Side-chain swaps in a minibinder against CGI121

The target was CGI121, a subunit of the EKC/KEOPS complex from Saccharomycetaceae yeasts. All structures and binding outcomes here were computed, and no affinity measurement supports them.

Target sequence: MQLPQFPGVNIEILLFQDVSNANDIRSKIAELPYAFIDARTICSVEQLMSAIYRVMIESKYNRLRTKSLHSEVLLALSPTSNIGEAFKKFGISDDTKNLIMIEINQDNDNSSLDKTVVNGEIVDFNDDNLQKNSDVNAIRKIYKIDQSVEFENISELSRATVNAIQLRGI

Starting binder: LEEAKRRVKERIEKHLGDDFEVDVLSVERVKKDGEDLYLVIADLTTVSFGPNPFVFHIEGLLPVN

A model of the two together, with the target as the first chain:
């Protein structure tokens, strides 16, 4: 996938279900050139894309706070600026069953990501499949959404996450 | 106020640069926990030559400064 605003950037996003090797991935994650996100924390394409666009903007203006674009995605998803909390909240755990794998390539890098790193079923990256995996209560806790706020649908939850992602630090 | 919209638009544009078209739909000054904030409603549209730009609809709080 290409972002038209950032020519020369190629982004691959895969949604895996029924993952059996999250423990193995975690043990070697520092050596892998990918972002791995627990799918329980993502409720929409809009939420994830808002974080990715923010990463690309922070990169363009030399404002990255982490060592890679991939780790920056996890920070950008977070409603706070604490790097360790972002990795803990959005990163995969040993028991993660559904995950999102992201590769961000820049400038004449046309490589595809190595799908064999994850042992699971690839499904379409869309709102319907994300909603099957998402944990609304976990997302509300992460983004500190007041329990009295009632959402009529997942789009309202998605909007709350996008607000937190895009307005942090402005 | 139109001045408040202009200030909020400029502040968002300063952060996002020329990669988004920013349309501030409303700004309301509110207080929360003794802090002055703007309640902002805005559309952030990705600037692209593609047929389907991304639009992020923002309804959130922004510090006055």
């Amino acid at each position: 996938m290409q972002l038209p605003q950032f020519p020369g950037v190629n982004i691959e996003i895969l949604l895996f279900q029924d993952v059996s090797n999250a423990n193995d991935i975690r043990s070697k994650i520092a050596e892998l050139p990918y972002a791995f996100i627990d799918a329980r924390t993502i409720c929409s394409v809009e939420q994830l894309m808002s974080a990715i666009y923010r990463v690309m903007i922070e990169s363009k203006y030399n404002r990255l706070r982490t060592k890679s674009l991939h780790s920056e995605v996890l920070l950008a998803l977070s409603p706070t600026s604490n790097i360790g909390e972002a990795f803990k909240k959005f990163g995969i755990s040993d028991d993660t069953k559904n995950l999102i794998m992201i590769e961000i390539n820049q400038d004449n890098d046309n490589s595809s990501l190595d799908k064999t790193v994850v042992n699971g079923e690839i499904v379409d990256f869309n709102d319907d499949n994300l909603q099957k995996n998402s944990d609304v209560n976990a997302i509300r806790k992460i983004y500190k959404i007041d329990q009295s706020v009632e959402f009529e649908n997942i789009s309202e939850l998605s909007r709350a996450t996008v607000n937190a992602i895009q307005l942090r630090g402005i | 106020l139109e001045e408040a919209k202009r200030r909020v638009k400029e502040r968002i544009e300063k952060h996002l640069g020329d990669d988004f078209e920013v349309d501030v739909l409303s700004v309301e000054r509110v207080k929360k926990d003794g802090e002055d904030l703007y309640l902002v409603i805005a559309d952030l549209t990705t600037v692209s030559f593609g047929p389907n730009p991304f639009v992020f609809h923002i309804e959130g709080l922004l510090p006055v400064n």

The starting design, a 65-residue minibinder with a helix and four strands, could not be placed on the target with confidence. Every swap below was made in the binder, and each variant was built on the running best.

1. The first variant combined I to L at position 41, in the second strand, with G to P at position 60, in a loop. Neither old residue had a defined partner. With these swaps, binding was expected to increase, and the variant became the running best. Binder P60 rested against target L167, while binder L41 grazed target R159. Proline may have stiffened the loop while offering a nonpolar ring to the leucine, though the swaps were not tested apart.

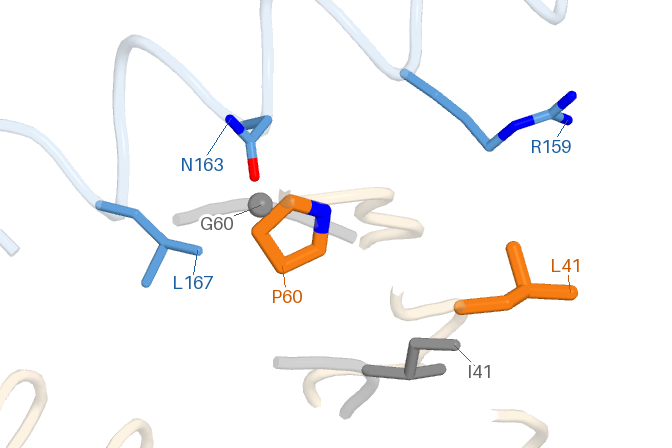
G to P at position 60 and I to L at position 41 beside target R159, N163 and L167, with old side chains gray, new ones orange and target residues blue. The close-ups each come from a single predicted structure, whose polar contacts are dashed; the discussion ignores those that don't recur across predictions.

2. Two loop residues changed, V to Y at position 47 and P to S at position 60. The valine's backbone had hydrogen-bonded to target Q5, and the proline had met target L167. The swaps severely compromised predicted affinity, and no reliable placement remained. Losing the proline's nonpolar contact, or accommodating a bulky tyrosine, could have been responsible.

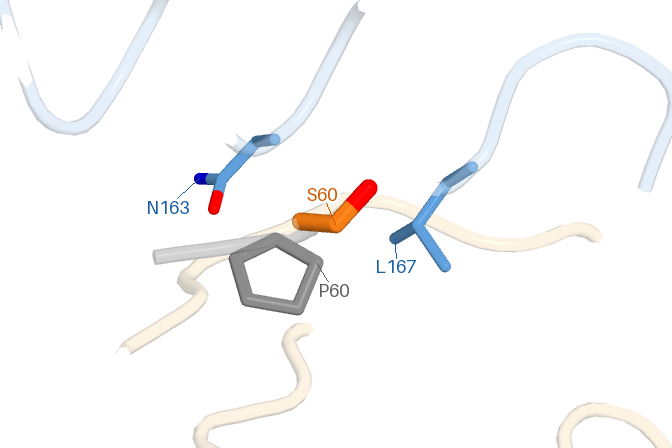
P to S at position 60, with target N163 and L167.

3. This variant carried R to H at position 11, F to L at position 49, G to K at position 50 and V to K at position 55. The arginine, phenylalanine and valine had brushed target I170, Q5 and E46, respectively; the glycine had no lasting partner. Against the target, the prediction was a large loss in affinity, with the binder's position unresolved. Such light contacts explained little, though replacing glycine may have strained the loop.

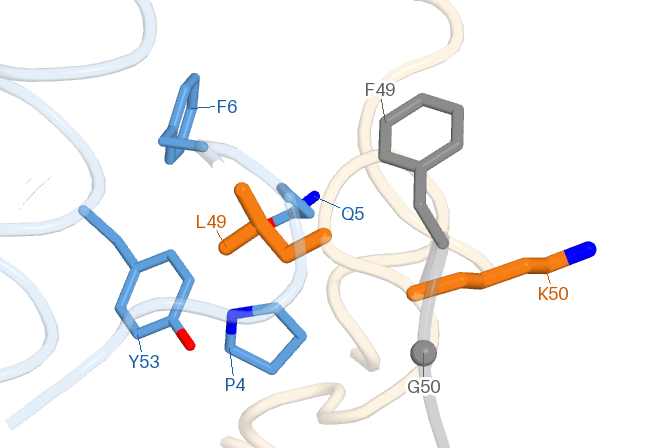
F to L at position 49 and G to K at position 50, overlaid on the earlier pose near target P4, Q5, F6 and Y53.

4. The swaps were K to R at position 32, in the first strand and free of the target, and F to M at position 49, which had skimmed target Q5. The predicted outcome was a loss of affinity. Neither new residue held a contact. Binder T46 gained a hydrogen bond to target Q5, but binder H57 left target E46, suggesting a small, unfavorable shift in seating.

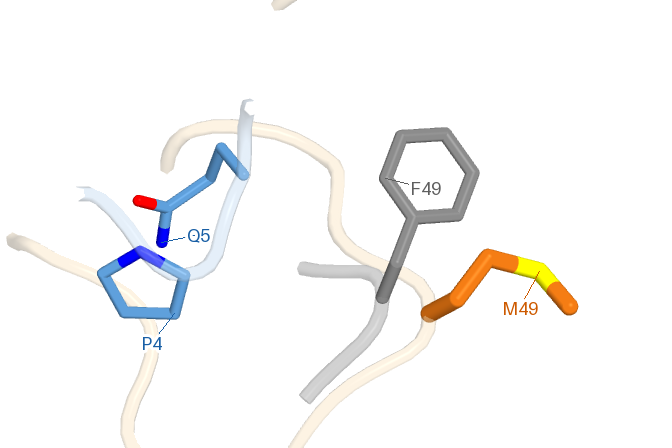
F to M at position 49, with target P4 and Q5.

5. Next came V to E at position 47, F to H at position 49, F to W at position 54 and L to Y at position 62. Binder V47 and F49 had touched target Q5, binder F54 had lain against target M49 and Y53, and binder L62 against target I170. The variant was predicted to be strongly affinity-reducing and lacked a dependable pose. Larger or more polar groups may have fitted these mostly nonpolar contacts poorly.

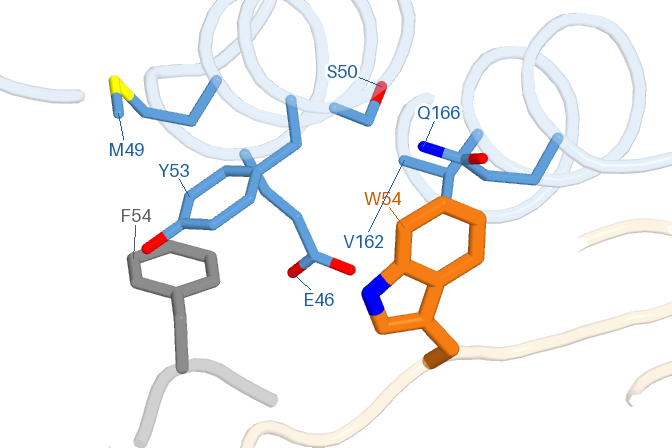
F to W at position 54, overlaid on the earlier pose near target E46, M49, S50, Y53, V162 and Q166.

6. Tyrosine entered twice, as D to Y at position 19 and F to Y at position 56. The loop aspartate had touched target I57 and Y61, forming a salt bridge with K60 and a hydrogen bond to Y61. The third-strand phenylalanine had nestled among target E46, M49, S50, Y53 and V162. Binding was expected to fall far below the running best, and the placement became uncertain. Tyrosine could not supply the salt bridge, and a hydroxyl at position 56 may have been costly to bury.

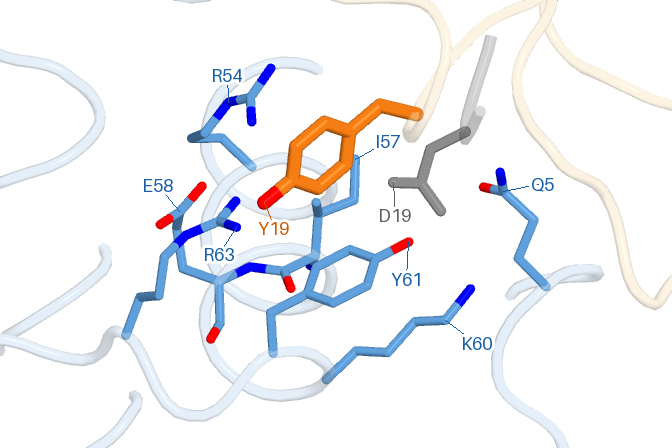
D to Y at position 19, overlaid on the earlier pose near target I57, K60 and Y61.

7. This variant paired L to F at position 16, in the helix, with L to I at position 41. The former leucine had leaned on target Q166 and L167; the latter had only grazed target R159. The pair sharply weakened modelled affinity and left no trustworthy pose. The ring may have crowded the target helix, or restoring the starting isoleucine may have undone part of the earlier gain.

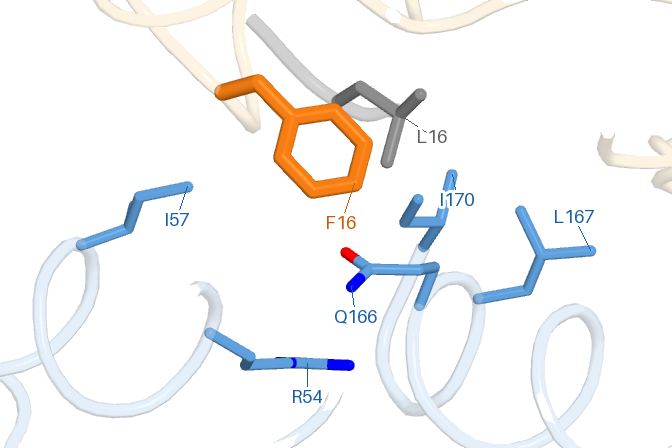
L to F at position 16, with target R54, I57, Q166, L167 and I170.

8. The swaps were I to L at position 12, in the helix, and E to R at position 28, in the first strand. The isoleucine had just reached target L167 and I170, and the glutamate had no stable contact. Here the calculation gave a gain in affinity, making this the running best. Binder L12 settled against target L167, while R28 stayed clear. Binder D19 gained contact with target Y53, and binder E59 a backbone hydrogen bond to target N163, although binder H57 and I58 lost target E46 and L167, respectively. Leucine, branching farther from the backbone, plausibly reached L167 better.

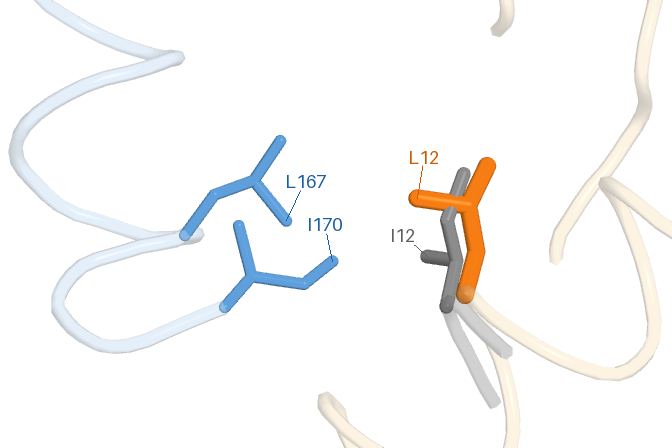
I to L at position 12, with target L167 and I170.

9. This variant combined L to S at position 1, F to M at position 54, I to T at position 58 and E to N at position 59. The leucine had no partner, the phenylalanine had met target Q5, F6 and M49, and the isoleucine target V162 and N163. The glutamate had a salt bridge to target R159 and a backbone hydrogen bond to N163. The predicted outcome was a large gain of affinity, and the variant became the running best. Binder M54 added target Y53 to its contacts, binder T58 met target L167, and binder H57 traded target R159 for E46. Binder N59 lay against target R159 and added a hydrogen bond to N163, while S1 stayed free. A flexible methionine and a well-placed amide may have outweighed the lost salt bridge, but no swap could be credited alone.

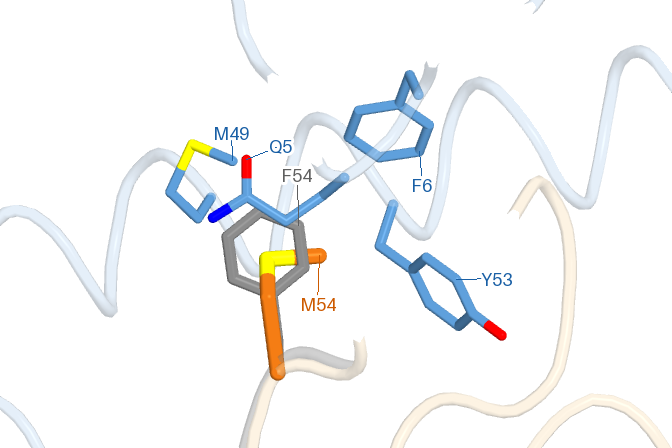
F to M at position 54, with target Q5, F6, M49 and Y53.

10. Here D to E at position 23, away from the target, accompanied M to L at position 54, which had spanned target Q5, F6, M49 and Y53. The variant was classed as affinity-reducing in the prediction. Binder L54 kept target Q5 and M49 but lost both aromatic partners, and binder E23 made no steady contact. The shorter, branched leucine probably could not match methionine's reach.

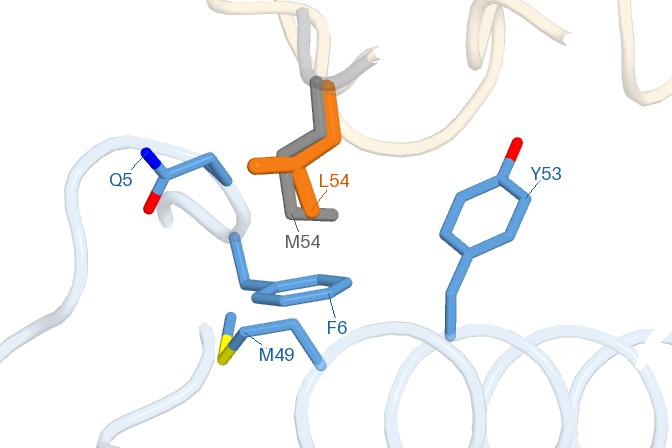
M to L at position 54, with target Q5, F6, M49 and Y53.

11. The swaps were L to I at position 12, which had touched target L167, and N to Q at position 59, which had touched target R159 and hydrogen-bonded to N163. Binding was expected to decrease relative to the running best. Binder I12 met target I170 instead. Binder Q59 kept target R159 and the backbone bond to N163 but lost the additional hydrogen bond, perhaps because its amide sat one carbon too far out.

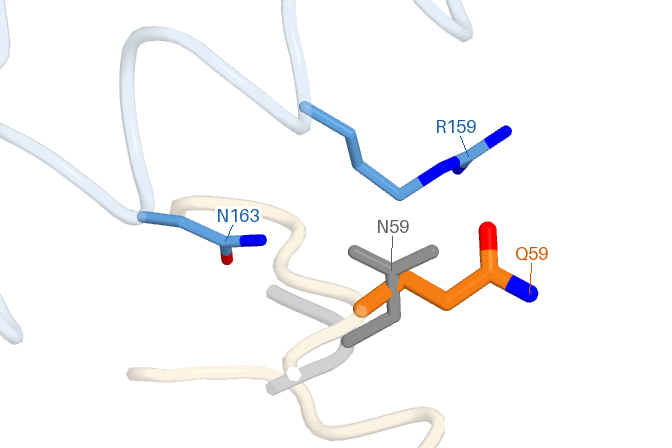
N to Q at position 59, with target R159 and N163.

12. This variant joined L to I at position 12, again at the contact with target L167, to F to Y at position 49. In the running best, that phenylalanine now lay among target F6, Y53, M56, I57 and K60. The swaps greatly reduced predicted affinity. Binder I12 again turned to target I170, and binder Y49 moved to target Q5 and P7. Binder D19 and V47 lost their hold on target Y53. The largely nonpolar pocket may have disfavored the hydroxyl, displacing the loop.

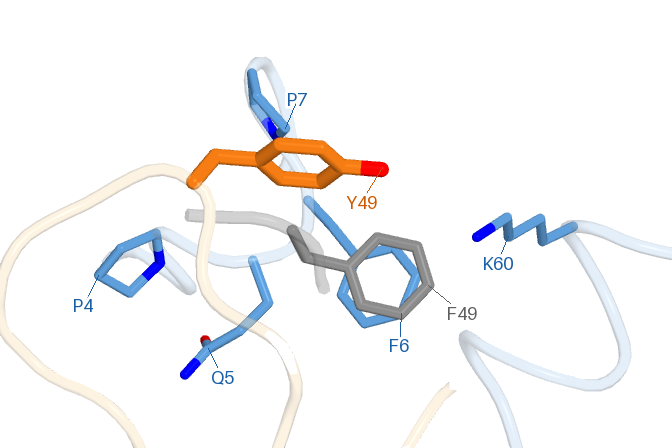
F to Y at position 49, with the old binder overlaid on the new pose near target P4, Q5, F6, P7 and K60.

13. The swaps were D to E at position 19, F to R at position 20, V to H at position 47 and F to M at position 56. All the old residues had contacted target Y53. The aspartate had also bound target K60 and Y61, binder F20 had met target I57 and Q166, and binder F56 had filled its site by target M49 and V162. The computed result was a steep loss in affinity, without a credible pose. Removing both rings probably stripped away much of the nonpolar packing.

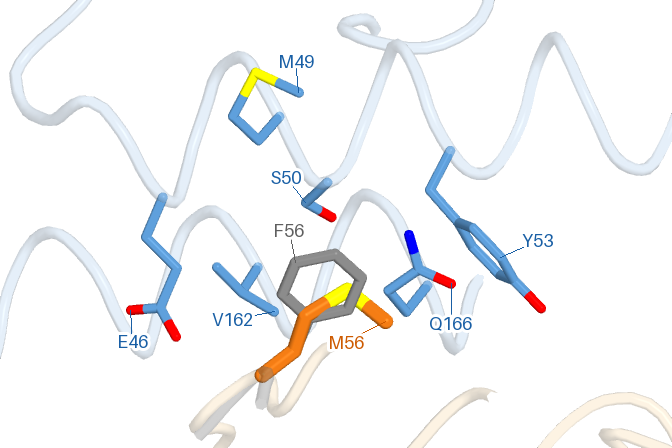
F to M at position 56, with target E46, M49, S50, Y53, V162 and Q166.

14. Two strand threonines changed, T to P at position 46, beside target Y53, and T to V at position 58, beside target L167. The predicted outcome was lower affinity. Both contacts survived, and binder V58 added target V162 and N163. Binder S48 and G50 gained hydrogen bonds to target K60 and Q5, and binder M54 reached target E46, but binder D19 and F20 lost target Y53. Proline, lacking a backbone NH, may have distorted the strand enough to outweigh these additions.

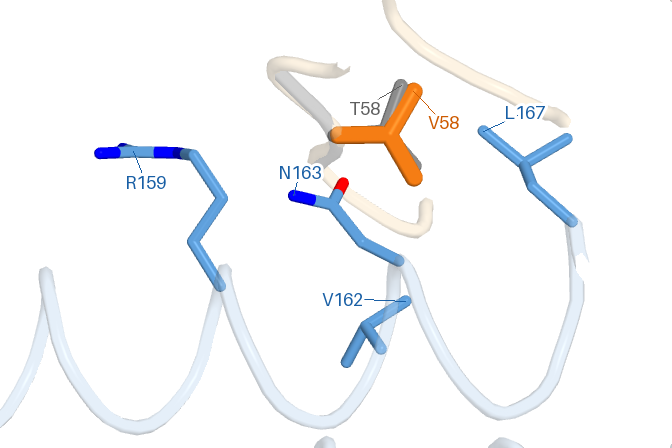
T to V at position 58, with target R159, V162, N163 and L167.

15. This variant carried L to I at position 44, which had rested on target Q166, and V to A at position 47, whose backbone had bonded to target Y53. It was predicted to be markedly affinity-reducing. Binder I44 kept its partner, but binder A47 made no lasting contact. Binder D19 lost target Y53, binder F20 lost target Q166, and binder T46 now touched target Q5. Since alanine has the same backbone groups, valine may have served to hold the loop in bonding position.

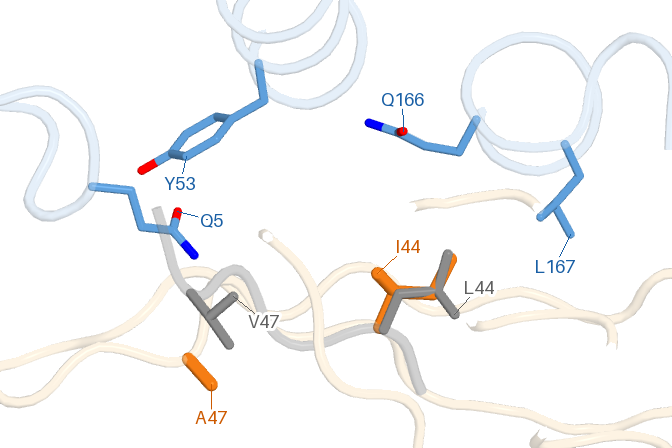
L to I at position 44 and V to A at position 47, with target Q5, Y53, Q166 and L167.

16. The swaps were D to L at position 19, T to E at position 46, G to I at position 50 and N to Y at position 52. The aspartate had engaged target Y53, I57, K60 and Y61, and the threonine target Y53. The glycine had brushed target Q5 and P7, and the asparagine had hydrogen-bonded to the backbone of target P4. Binding was expected to drop steeply, and the binder could no longer be placed reliably. Lost polar pairings and added bulk in the loop were both plausible causes.

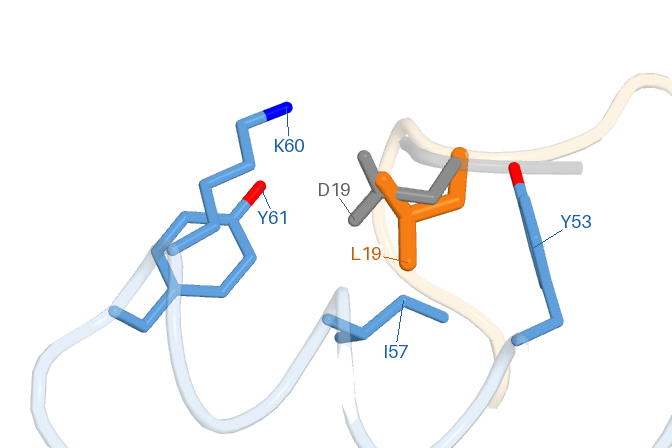
D to L at position 19, overlaid on the earlier pose near target Y53, I57, K60 and Y61.

17. Here V to I at position 55, which had skimmed target E46, came with P to K at position 60, which had met target L167. The swaps compromised predicted affinity. Binder I55 behaved like the valine. The lysine touched target N163, L167 and I170 and hydrogen-bonded to the backbone of the latter two. Binder H15 exchanged target G169 for a bond to Q166 and binder H57 gained target R159, while binder F56 lost target E46. The contacts did not explain the decline; proline's rigidity may have mattered more.

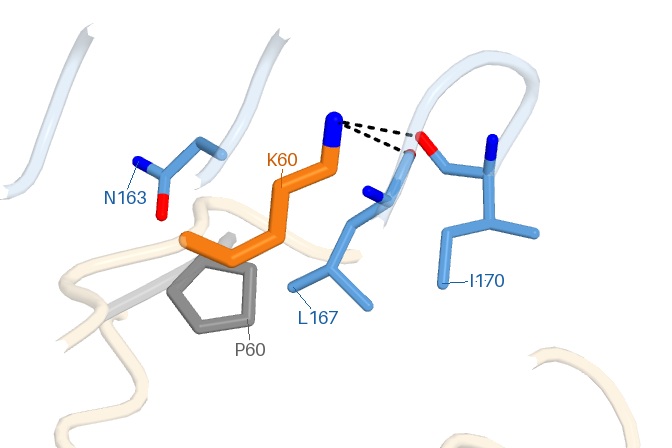
P to K at position 60, with target N163, L167 and I170.

18. This variant combined L to N at position 41, L to N at position 44, V to F at position 47 and N to Q at position 59. The leucines had grazed target R159 and rested on target Q166, respectively; the valine had bonded to target Y53, and the asparagine to target N163. The prediction was a heavy loss in affinity, with no settled pose. Polar replacements for strand leucines may have weakened the binder's own fold.

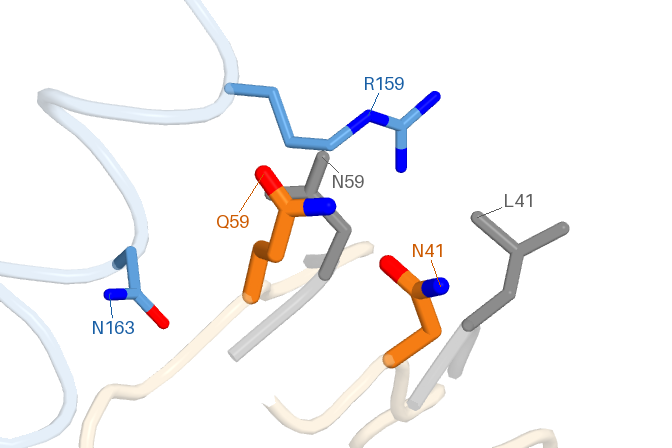
N to Q at position 59 and L to N at position 41, with target R159 and N163.

19. The swaps were L to V at position 16, L to P at position 41, L to I at position 44 and F to T at position 49. Binder L16 and L44 had met target Q166, the former also L167; binder L41 had grazed target R159, and binder F49 had occupied the pocket by target Y53. The predicted outcome was a large loss of affinity. Binder V16 and I44 kept only glancing contacts, P41 and T49 had none, and binder D19 lost packing against target Y53 and Y61. Threonine was probably too small for the pocket, and proline may have disrupted the strand.

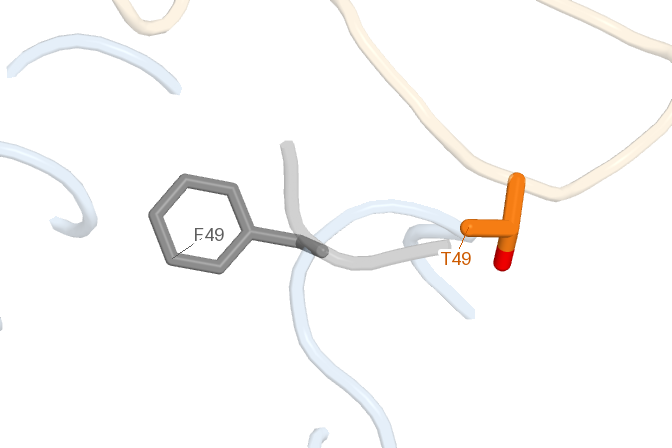
F to T at position 49, with the old binder overlaid on the new pose and no target residue near enough to draw.

The best design overall was variant 9, which carried forward the swaps of variants 1 and 8. It had a confidently modelled interface and was predicted to bind far better than the start.

Final binder: SEEAKRRVKERLEKHLGDDFEVDVLSVRRVKKDGEDLYLVLADLTTVSFGPNPMVFHTNPLLPVN

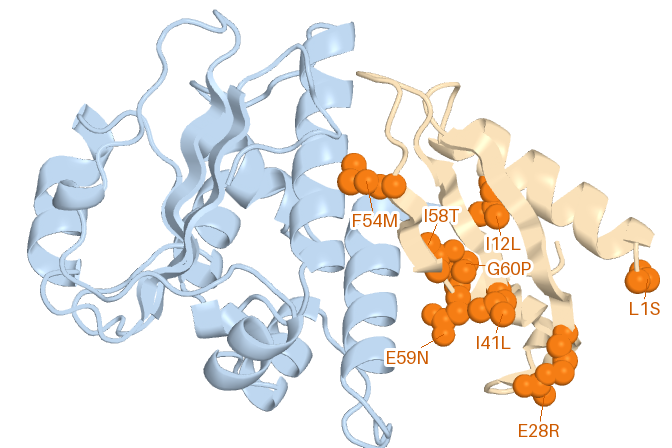
The final complex, with the target pale blue, the binder pale orange and side chains that differ from the start as orange spheres.

The predictions favored a binder that covered the target helices bearing Y53 and L167 with closely fitted nonpolar groups. Around target Y53, this meant phenylalanines at binder positions 20, 49 and 56, a flexible methionine at 54, and T46 and V47 holding the adjoining strand and loop. Around target Q166, L167 and I170, it meant leucines at binder positions 12, 16, 44 and 62, with H15, T58 and a rigid P60.

The favored polar partners were short: binder D19 for target K60 and Y61, binder N59 for target N163, and binder N52 for the backbone of target P4. Binder H57, which was never varied, bonded to target E46.

Because swaps always came in groups, each preference remained an inference. The predictions argued against adding hydroxyls to the rings at 49 and 56, replacing interface leucines with isoleucine or valine, lengthening the asparagine at 59, or putting proline in a strand. Extra contacts alone did not raise predicted affinity, and variants that loosened the hold on target Y53 consistently fared worse.